Biochemist: The target is a bacterial YdhG-like domain-containing protein: MSETNQCESLEAYFNAQPEKTKQALLKLKECNLEVIPNTTELFNYNIPAYTLVEEGKREQQIMIAGYENHVGFYPNSTTIEKFKTELNGNKTGKGTVQFPLDKPLPKELIIKMIKFRLELLNTTKT

The starting nanobody, numbered sequentially, is: QVQLVETGGGLVQPGGSLRLSCTASGFTVSTYPMTWYRQAPGKQRELVAVIWVRLNEINYTDSVRGRFTISRDNTKNMVYLQMNSLKPEDTAVYYCNVLTRKSWGQGTQVTVSS

Computed backbone of the complex, before any changes:
Amino acid sequence: MSETNQCESLEAYFNAQPEKTKQALLKLKECNLEVIPNTTELFNYNIPAYTLVEEGKREQQIMIAGYENHVGFYPNSTTIEKFKTELNGNKTGKGTVQFPLDKPLPKELIIKMIKFRLELLNTTKT
Amino acid sequence: QVQLVETGGGLVQPGGSLRLSCTASGFTVSTYPMTWYRQAPGKQRELVAVIWVRLNEINYTDSVRGRFTISRDNTKNMVYLQMNSLKPEDTAVYYCNVLTRKSWGQGTQVTVSS
């Protein structure tokens, strides 16, 4: 996908969401922007992605996704393991967590997870 | 073009203090998460401190917490690292950067020696 198509694909993706899902997804996007103002927003694997380092590839990105009854947050498996106790009330996978739409997004936890991922990536040798 | 120039390093006795300065040009330090890193000989470059933009929050690596203070002066477009109670283990080249950026300046040498 070219960078020019990214903007149109992202706009279409958000606008195609059910209204409740769209609002939750926009709040989840805002959490990423609050932590990483200079992130690049991309459309990878047909969902929005946010770079954690300059020109970061797949493993150096956080992804988010909208579904009928939840939003998905993809901060990487190490982050999910780190916050396992705090996430015990949520459905998780290896690198994923679901946040149901019938509850407020845990903004402070999500921000901590993003910061953790960033700090981890930026302590390793380039 | 983005440039970051680190100054203020030197030789200091254990228990002493130094203040490092980072002069930024080509961007505004208040709009990005700014960092200090250090690299001791033969070791990986490690994150020392970060000052976040939108959350007004500061994080430190455990070995410097309580001894080092990161701050910024938006009027001068500068970032600082105040280093107190210095230890031989703090001996390193110190670098300033934007958190997500991959390019590095020359850094400034800090040597803590008895």
């Amino acid at each position: 996908m070219s960078e020019t198509n990214q903007c149109e694909s992202l706009e279409a993706y958000f606008n195609a969401q059910p209204e409740k899902t769209k609002q939750a997804l926009l709040k989840l996007k805002e959490c990423n922007l609050e932590v990483i103002p200079n992130t690049t927003e991309l459309f990878n694997y047909n969902i929005p992605a946010y770079t954690l380092v300059e020109e970061g590839k797949r493993e150096q990105q956080i992804m988010i996704a909208g579904y009928e009854n939840h939003v998905g947050f993809y901060p990487n498996s190490t982050t999910i393991e780190k916050f396992k106790t705090e996430l015990n009330g949520n459905k998780t996978g290896k690198g994923t967590v679901q946040f149901p739409l019938d509850k407020p997004l845990p903004k402070e936890l999500i921000i901590k997870m993003i910061k953790f991922r960033l700090e981890l990536l930026n302590t390793t040798k380039t | 073009q983005v440039q970051l120039v680190e100054t203020g390093g030197g030789l200091v006795q254990p228990g002493g203090s130094l203040r490092l300065s980072c002069t930024a040009s080509g961007f505004t330090v208040s709009t990005y998460p700014m960092t200090w890193y250090r690299q001791a000989p033969g070791k990986q470059r490690e994150l020392v401190a970060v000052i976040w933009v939108r959350l007004n929050e500061i994080n430190y690596t455990d070995s410097v917490r309580g001894r080092f203070t990161i701050s910024r002066d938006n009027t001068k477009n500068m970032v600082y690292l105040q280093m107190n109670s210095l230890k031989p283990e703090d001996t390193a080249v110190y670098y300033c950067n934007v958190l997500t950026r991959k390019s590095w300046g020359q850094g400034t040498q800090v040597t803590v020696s008895s």

Structural biologist: All structures and binding changes here are computed predictions, not measurements.

Biochemist: The first variant is L55F, in CDR2, where leucine grazes the target's E34. What happens?

Structural biologist: Predicted binding is reduced, and the nanobody has no reliable placement. The ring may be too bulky here.

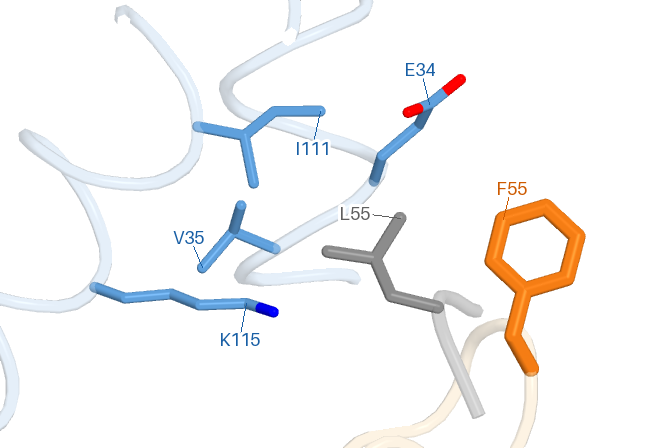
L55F overlaid on the earlier pose near E34, V35 and I111, with the old side chain gray, the new orange and target residues blue. Throughout, dashed lines are the polar contacts of just the one model drawn; the text counts only contacts that most of the models share.

Biochemist: And K102A, in CDR3? Lysine rests against the target's V53, while its backbone hydrogen-bonds to E54.

Structural biologist: Predicted binding is greatly improved, making this the current lead. Alanine keeps the backbone bond and nestles against the target's E54, and the binder's W52 gains a hydrogen bond to E119. A shorter side chain may let the loop settle.

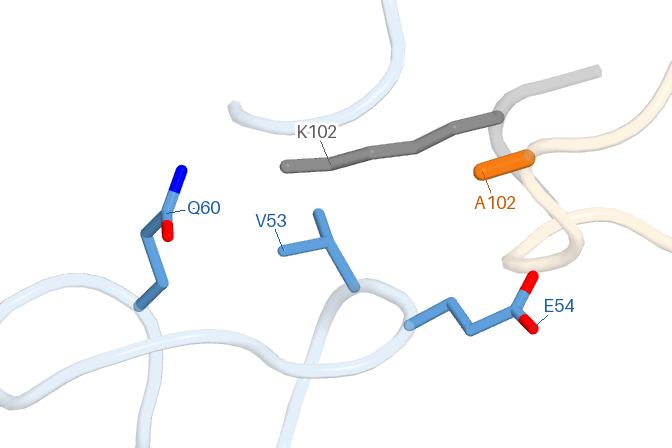
K102A beside the target's V53 and E54.

Biochemist: Next come L99Y and T100I, in CDR3. Leucine touches the target's L118, N122 and K125; threonine meets V53 and hydrogen-bonds to N38 and E54.

Structural biologist: Predicted binding is sharply reduced, with no dependable pose. Tyrosine may crowd leucine's site, but either mutation could contribute.

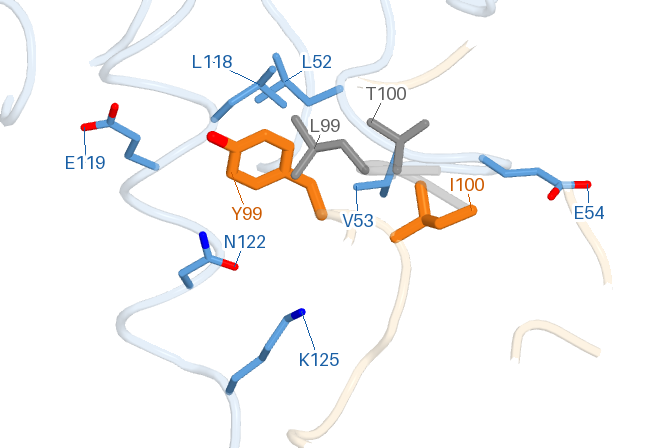
L99Y and T100I near the target's V53, L118 and N122.

Biochemist: What about Y32I with W52D? The CDR1 tyrosine touches the target's N38; the CDR2 tryptophan covers V35, K115, L118 and E119.

Structural biologist: The pair greatly reduces predicted binding and leaves the docking uncertain. Aspartate plausibly removes nonpolar cover and repels the target's E119, though its effect isn't isolated.

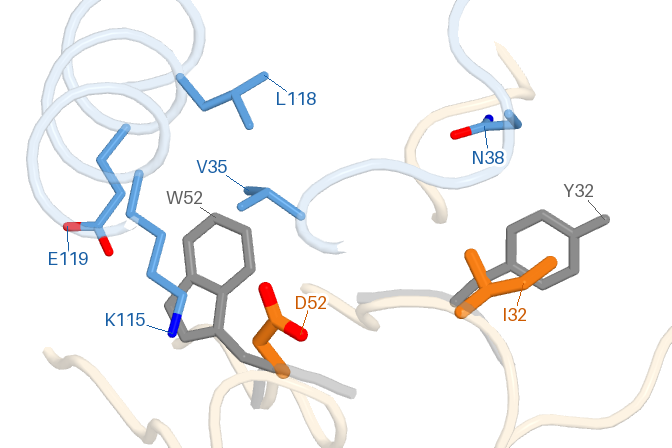
W52D and Y32I overlaid on the earlier pose, near the target's V35, N38 and E119.

Biochemist: And E57K with N59D, in CDR2? Glutamate forms a salt bridge with the target's K115, and asparagine hydrogen-bonds to E119.

Structural biologist: Predicted binding is much reduced, and no convincing complex emerges. Each new side chain would face a like charge, so repulsion is a likely cause.

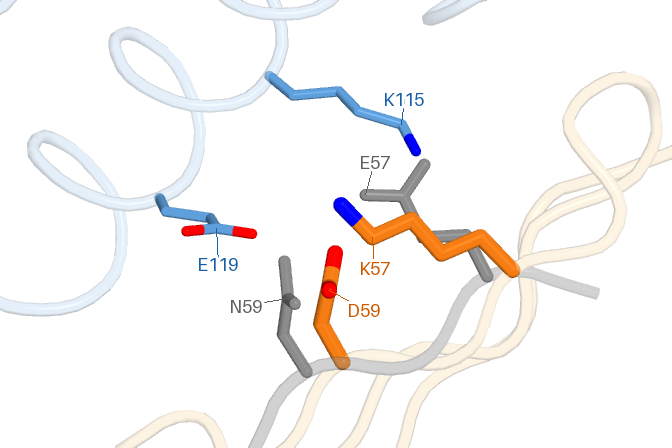
E57K and N59D with the target's K115 and E119.

Biochemist: How about T31D with W52Y? The CDR1 threonine brushes the target's P37; tryptophan spans V35, K115 and L118 and hydrogen-bonds to E119.

Structural biologist: Predicted binding is improved, and both mutations join the current lead. Aspartate still only brushes P37, while tyrosine keeps tryptophan's partners except L118. The binder's R45 gains contact with the target's K125, although L99 and R101 lose backbone bonds to it. A smaller polar ring may fit better, but the credit can't be divided.

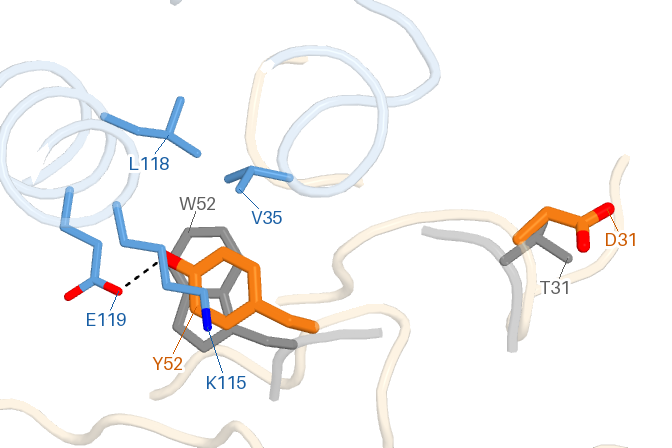
W52Y, from the variant with T31D, near the target's V35, K115 and E119.

Biochemist: Now Y32F with R101K. Tyrosine lies against the target's N38, and the CDR3 arginine skims E54.

Structural biologist: Conservative as they look, predicted binding is strongly reduced. Phenylalanine keeps the N38 contact and lysine remains peripheral. However, the binder's T100 loses the target's L52 and V53, and A102 loses its bond to E54, suggesting that CDR3 is displaced.

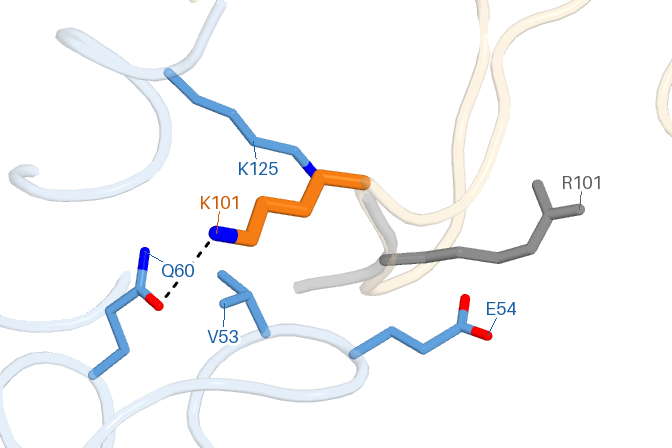
R101K near the target's E54 and K125, with the old binder overlaid on the new pose.

Biochemist: What do P33G and E57D do? The CDR1 proline sits against the target's P37, and glutamate pairs with K115.

Structural biologist: They reduce predicted binding. Aspartate preserves the salt bridge, but glycine makes no lasting contact, and the binder's Y37 and R45 let go of the target's K125. Losing proline's rigidity or glutamate's reach could be responsible.

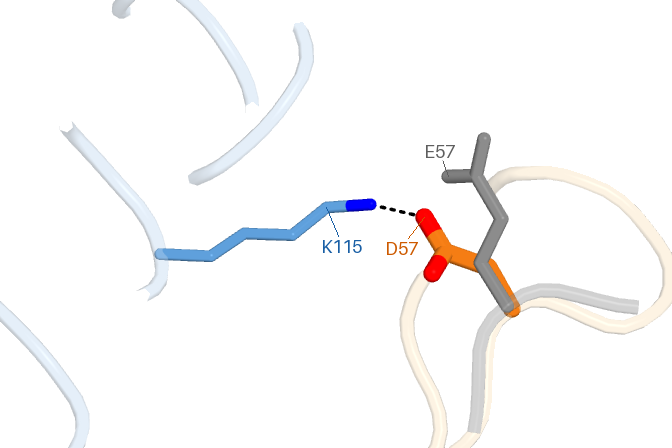
E57D with the target's K115.

Biochemist: Take N59D with T100R. Asparagine bonds to the target's E119; threonine bonds to N38 and E54 and touches L52 and V53.

Structural biologist: There is a large reduction in predicted binding, with no trustworthy pose. Aspartate again faces the target's acidic E119, and arginine may be too long for threonine's site.

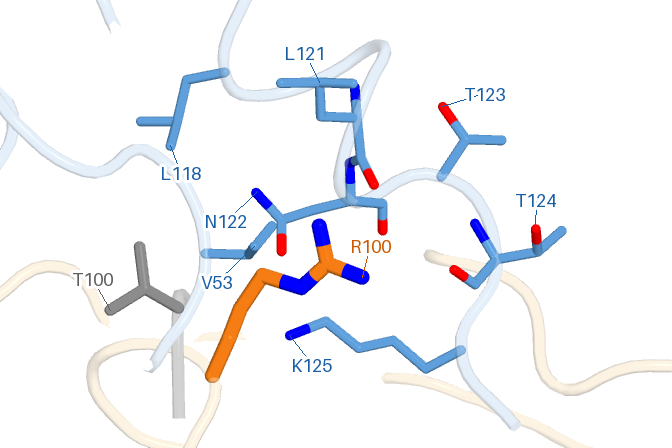
T100R overlaid on the earlier pose, near the target's V53, L118 and N122.

Biochemist: And T100I alone, replacing the threonine that hydrogen-bonds to the target's N38?

Structural biologist: Predicted binding is reduced. Isoleucine adds contact with the target's I36 and keeps the backbone pairing with E54, but cannot form the side-chain bond to N38. The binder's R45 also loses its hold on K125 and T126. Here those losses seem to outweigh the extra packing.

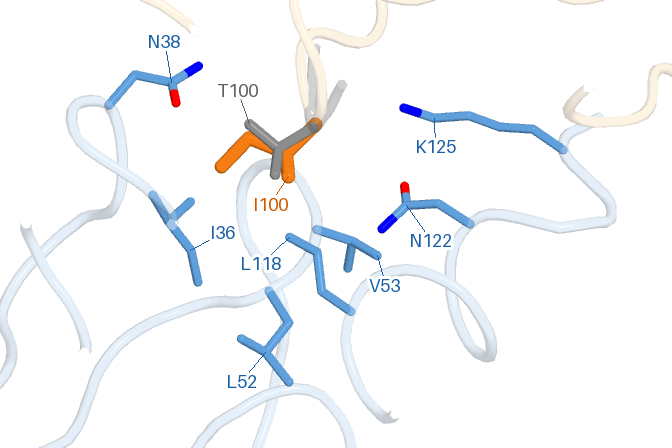
T100I among the target's I36, N38, L52 and V53.

Biochemist: Next are D31T, P33A and T100E. Aspartate and proline border the target's P37, while threonine sits by N38 and L52 through E54.

Structural biologist: Predicted binding is heavily reduced. The nanobody shifts: T31 has no stable partner, A33 meets the target's E119, and E100 moves to L120 and T123. Glutamate may be unwelcome at the original, partly nonpolar site, though the other mutations could matter too.

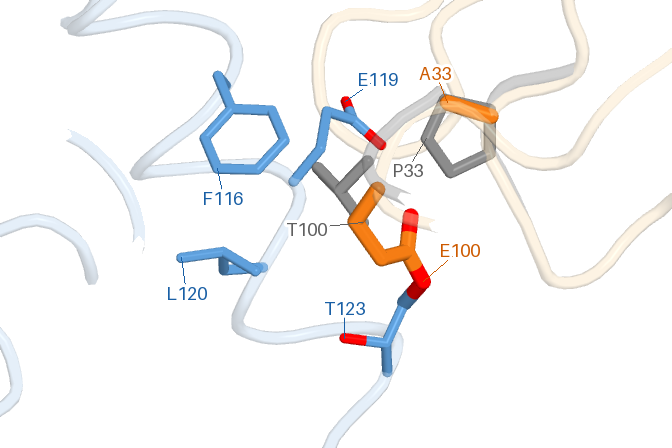
T100E and P33A near the target's E119, L120 and T123, with the old binder overlaid on the new pose.

Biochemist: What about Y32K, T100I and A102N? Tyrosine and threonine both contact the target's N38, and alanine lies against E54.

Structural biologist: Together they improve predicted binding and become the current lead. Lysine only grazes the target's N38, isoleucine fits against I36, N38, L52 and V53, and asparagine keeps the backbone bond to E54. Since T100I alone is unfavorable, its value apparently depends on the accompanying mutations. The contacts don't show how.

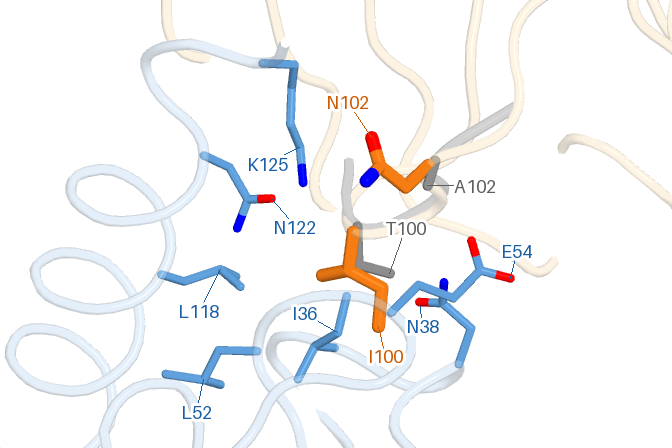
T100I and A102N near the target's I36, N38, L52 and E54.

Biochemist: And R54Y, in CDR2? Arginine lies along the target's E34 and P37.

Structural biologist: Predicted binding is greatly reduced, and the placement becomes unreliable. A flexible, positive side chain probably suits that acidic neighbor better than a rigid ring.

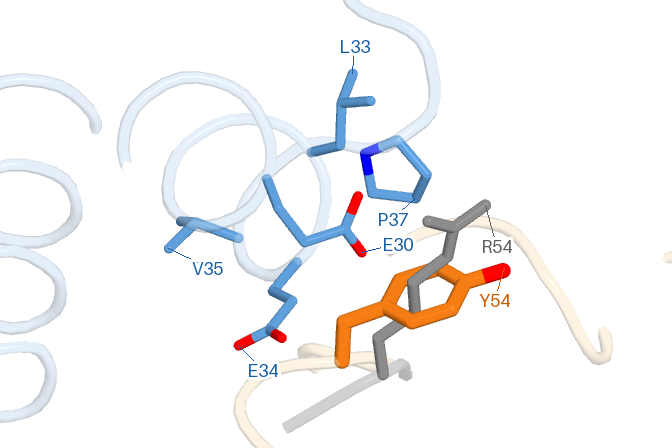
R54Y overlaid on the earlier pose, near the target's E34 and P37.

Biochemist: Consider L99Y with I100S. Leucine touches the target's I36, L118 and N122, with a backbone bond to N38; isoleucine meets I36, N38, L52 and V53.

Structural biologist: These sharply reduce predicted binding. Tyrosine retains only L118, and serine only V53 and the backbone pairing with the target's E54. The ring probably fits poorly, while serine fills too little space.

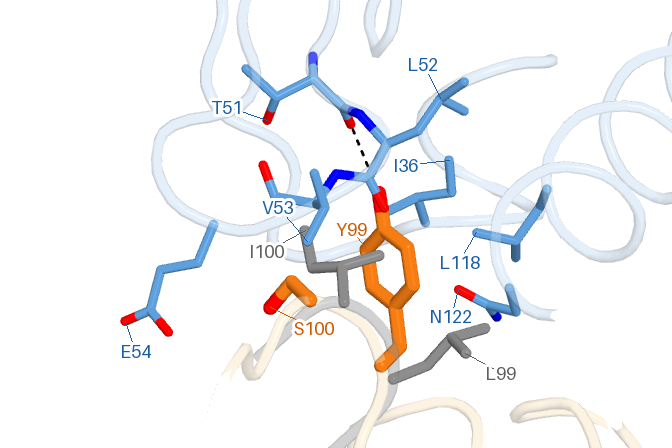
L99Y and I100S near the target's I36, V53 and L118.

Biochemist: How about L99T with S103A? Leucine sits between the target's I36, L118 and N122, and the CDR3 serine brushes E54.

Structural biologist: Predicted binding is reduced by a wide margin. The pose moves, threonine touches the target's V53 and L118, and alanine has no consistent contact. The binder's Y37 loses N122 and K125. Threonine may be too short and polar to anchor the loop, though it isn't tested alone.

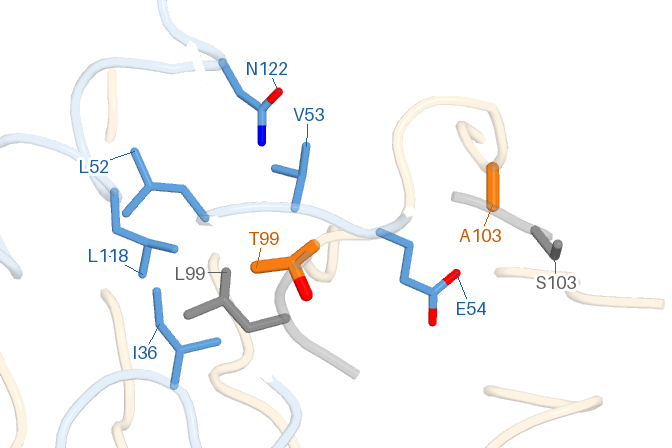
L99T and S103A near the target's V53, E54 and L118.

Biochemist: And K32T, where lysine just reaches the target's N38?

Structural biologist: Predicted binding is essentially unchanged, so the current lead keeps lysine. Threonine hydrogen-bonds to the target's N38, and the binder's N102 gains a bond to K125. Extra bonds need not bring a net gain.

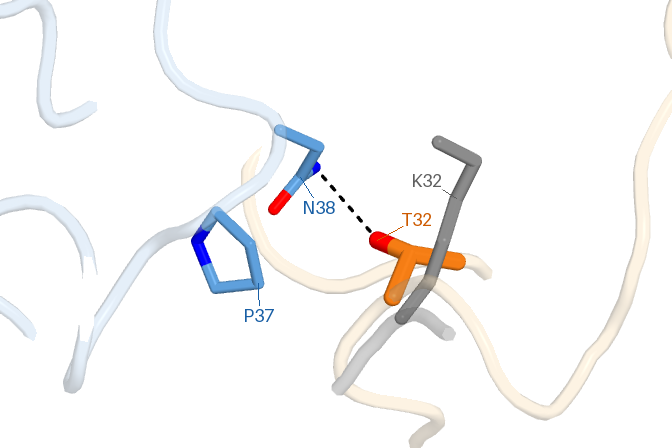
K32T beside the target's P37 and N38.

Biochemist: Now V50A, I100Y and N102S. The CDR2 valine skims the target's E119, isoleucine sits among I36, N38, L52 and V53, and asparagine's backbone bonds to E54.

Structural biologist: Predicted binding is markedly reduced. Alanine stays peripheral, and tyrosine reaches further, bonding to the target's T40 and T51. But serine loses the E54 bond, and the binder's Y37 leaves N122 and K125. Accommodating the ring may pull other contacts out of register.

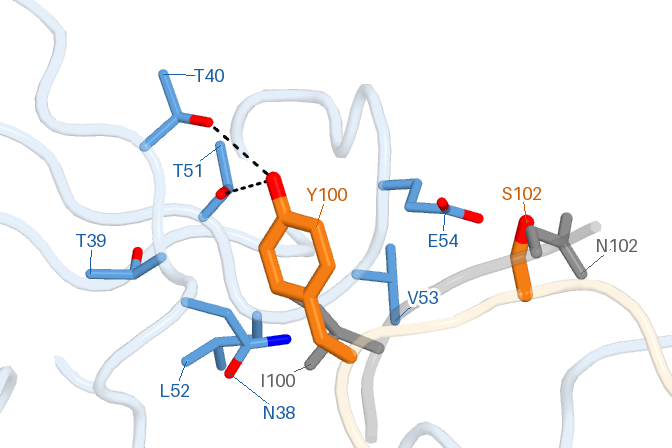
I100Y and N102S near the target's T40, T51 and E54.

Biochemist: What about D31A with Y52F? Aspartate grazes the target's P37; tyrosine covers V35 and K115 and hydrogen-bonds to E119.

Structural biologist: The reduction in predicted binding is large. Alanine still grazes P37, but phenylalanine holds only V35, and the binder's Q44 and R45 lose the target's T124 and T126. The missing hydroxyl is the likelier cause, since both tyrosine and tryptophan can donate a bond to E119.

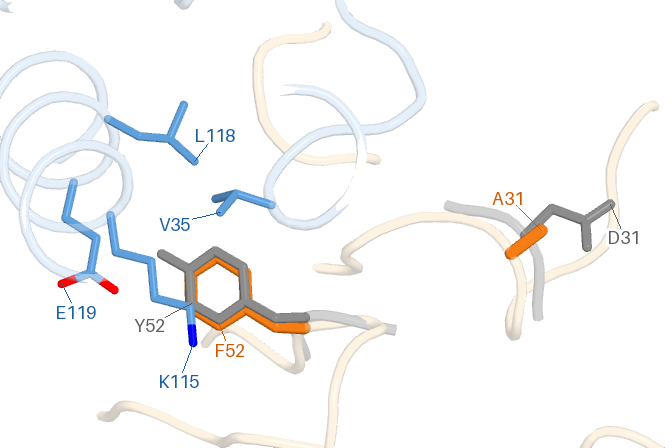
Y52F, from the variant with D31A, near the target's V35, K115 and E119.

Biochemist: Which design comes out best overall?

Structural biologist: The one carrying T31D, Y32K, W52Y, T100I and K102N relative to the start. Its predicted binding is greatly improved, and its interface is confidently modelled: QVQLVETGGGLVQPGGSLRLSCTASGFTVSDKPMTWYRQAPGKQRELVAVIYVRLNEINYTDSVRGRFTISRDNTKNMVYLQMNSLKPEDTAVYYCNVLIRNSWGQGTQVTVSS

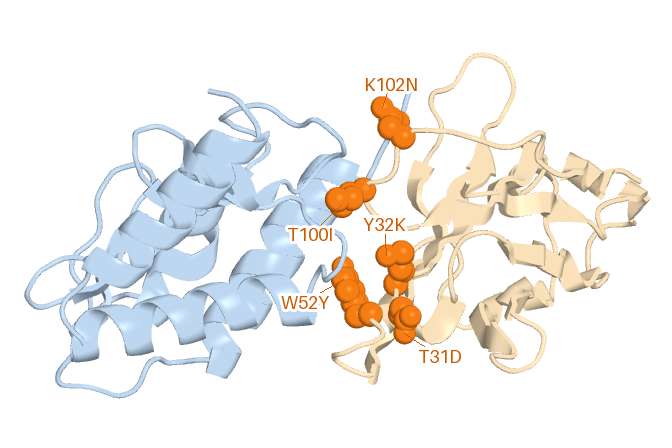
The final complex, with the target pale blue, the binder pale orange and the changed side chains as orange spheres.

Biochemist: So what does this target want from a binder?

Structural biologist: In CDR2, the predictions favor an aromatic hydrogen-bond donor at 52, facing the target's V35, K115 and E119. Around it they favor arginine at 54 and leucine at 55 near the target's E34, glutamate at 57 opposite K115, and neutral asparagine at 59 opposite E119.

In CDR3, they favor leucine at 99 against the target's I36, L118 and N122. Position 100 suits a compact, branched residue, threonine or isoleucine depending on the surrounding sequence. Alanine or asparagine fares better than lysine at 102, and the backbones of 100 and 102 should stay bonded to the target's E54.

The best design also keeps the binder's P33 against the target's P37, and framework residues Y37, Q44, R45, L47 and W104 along the target's tail, N122 through T126. The predictions argue against facing K115 or E119 with like charges, putting rings at binder positions 54, 55, 99 or 100, and putting charges at 100, though several of these warnings rest on combined mutations.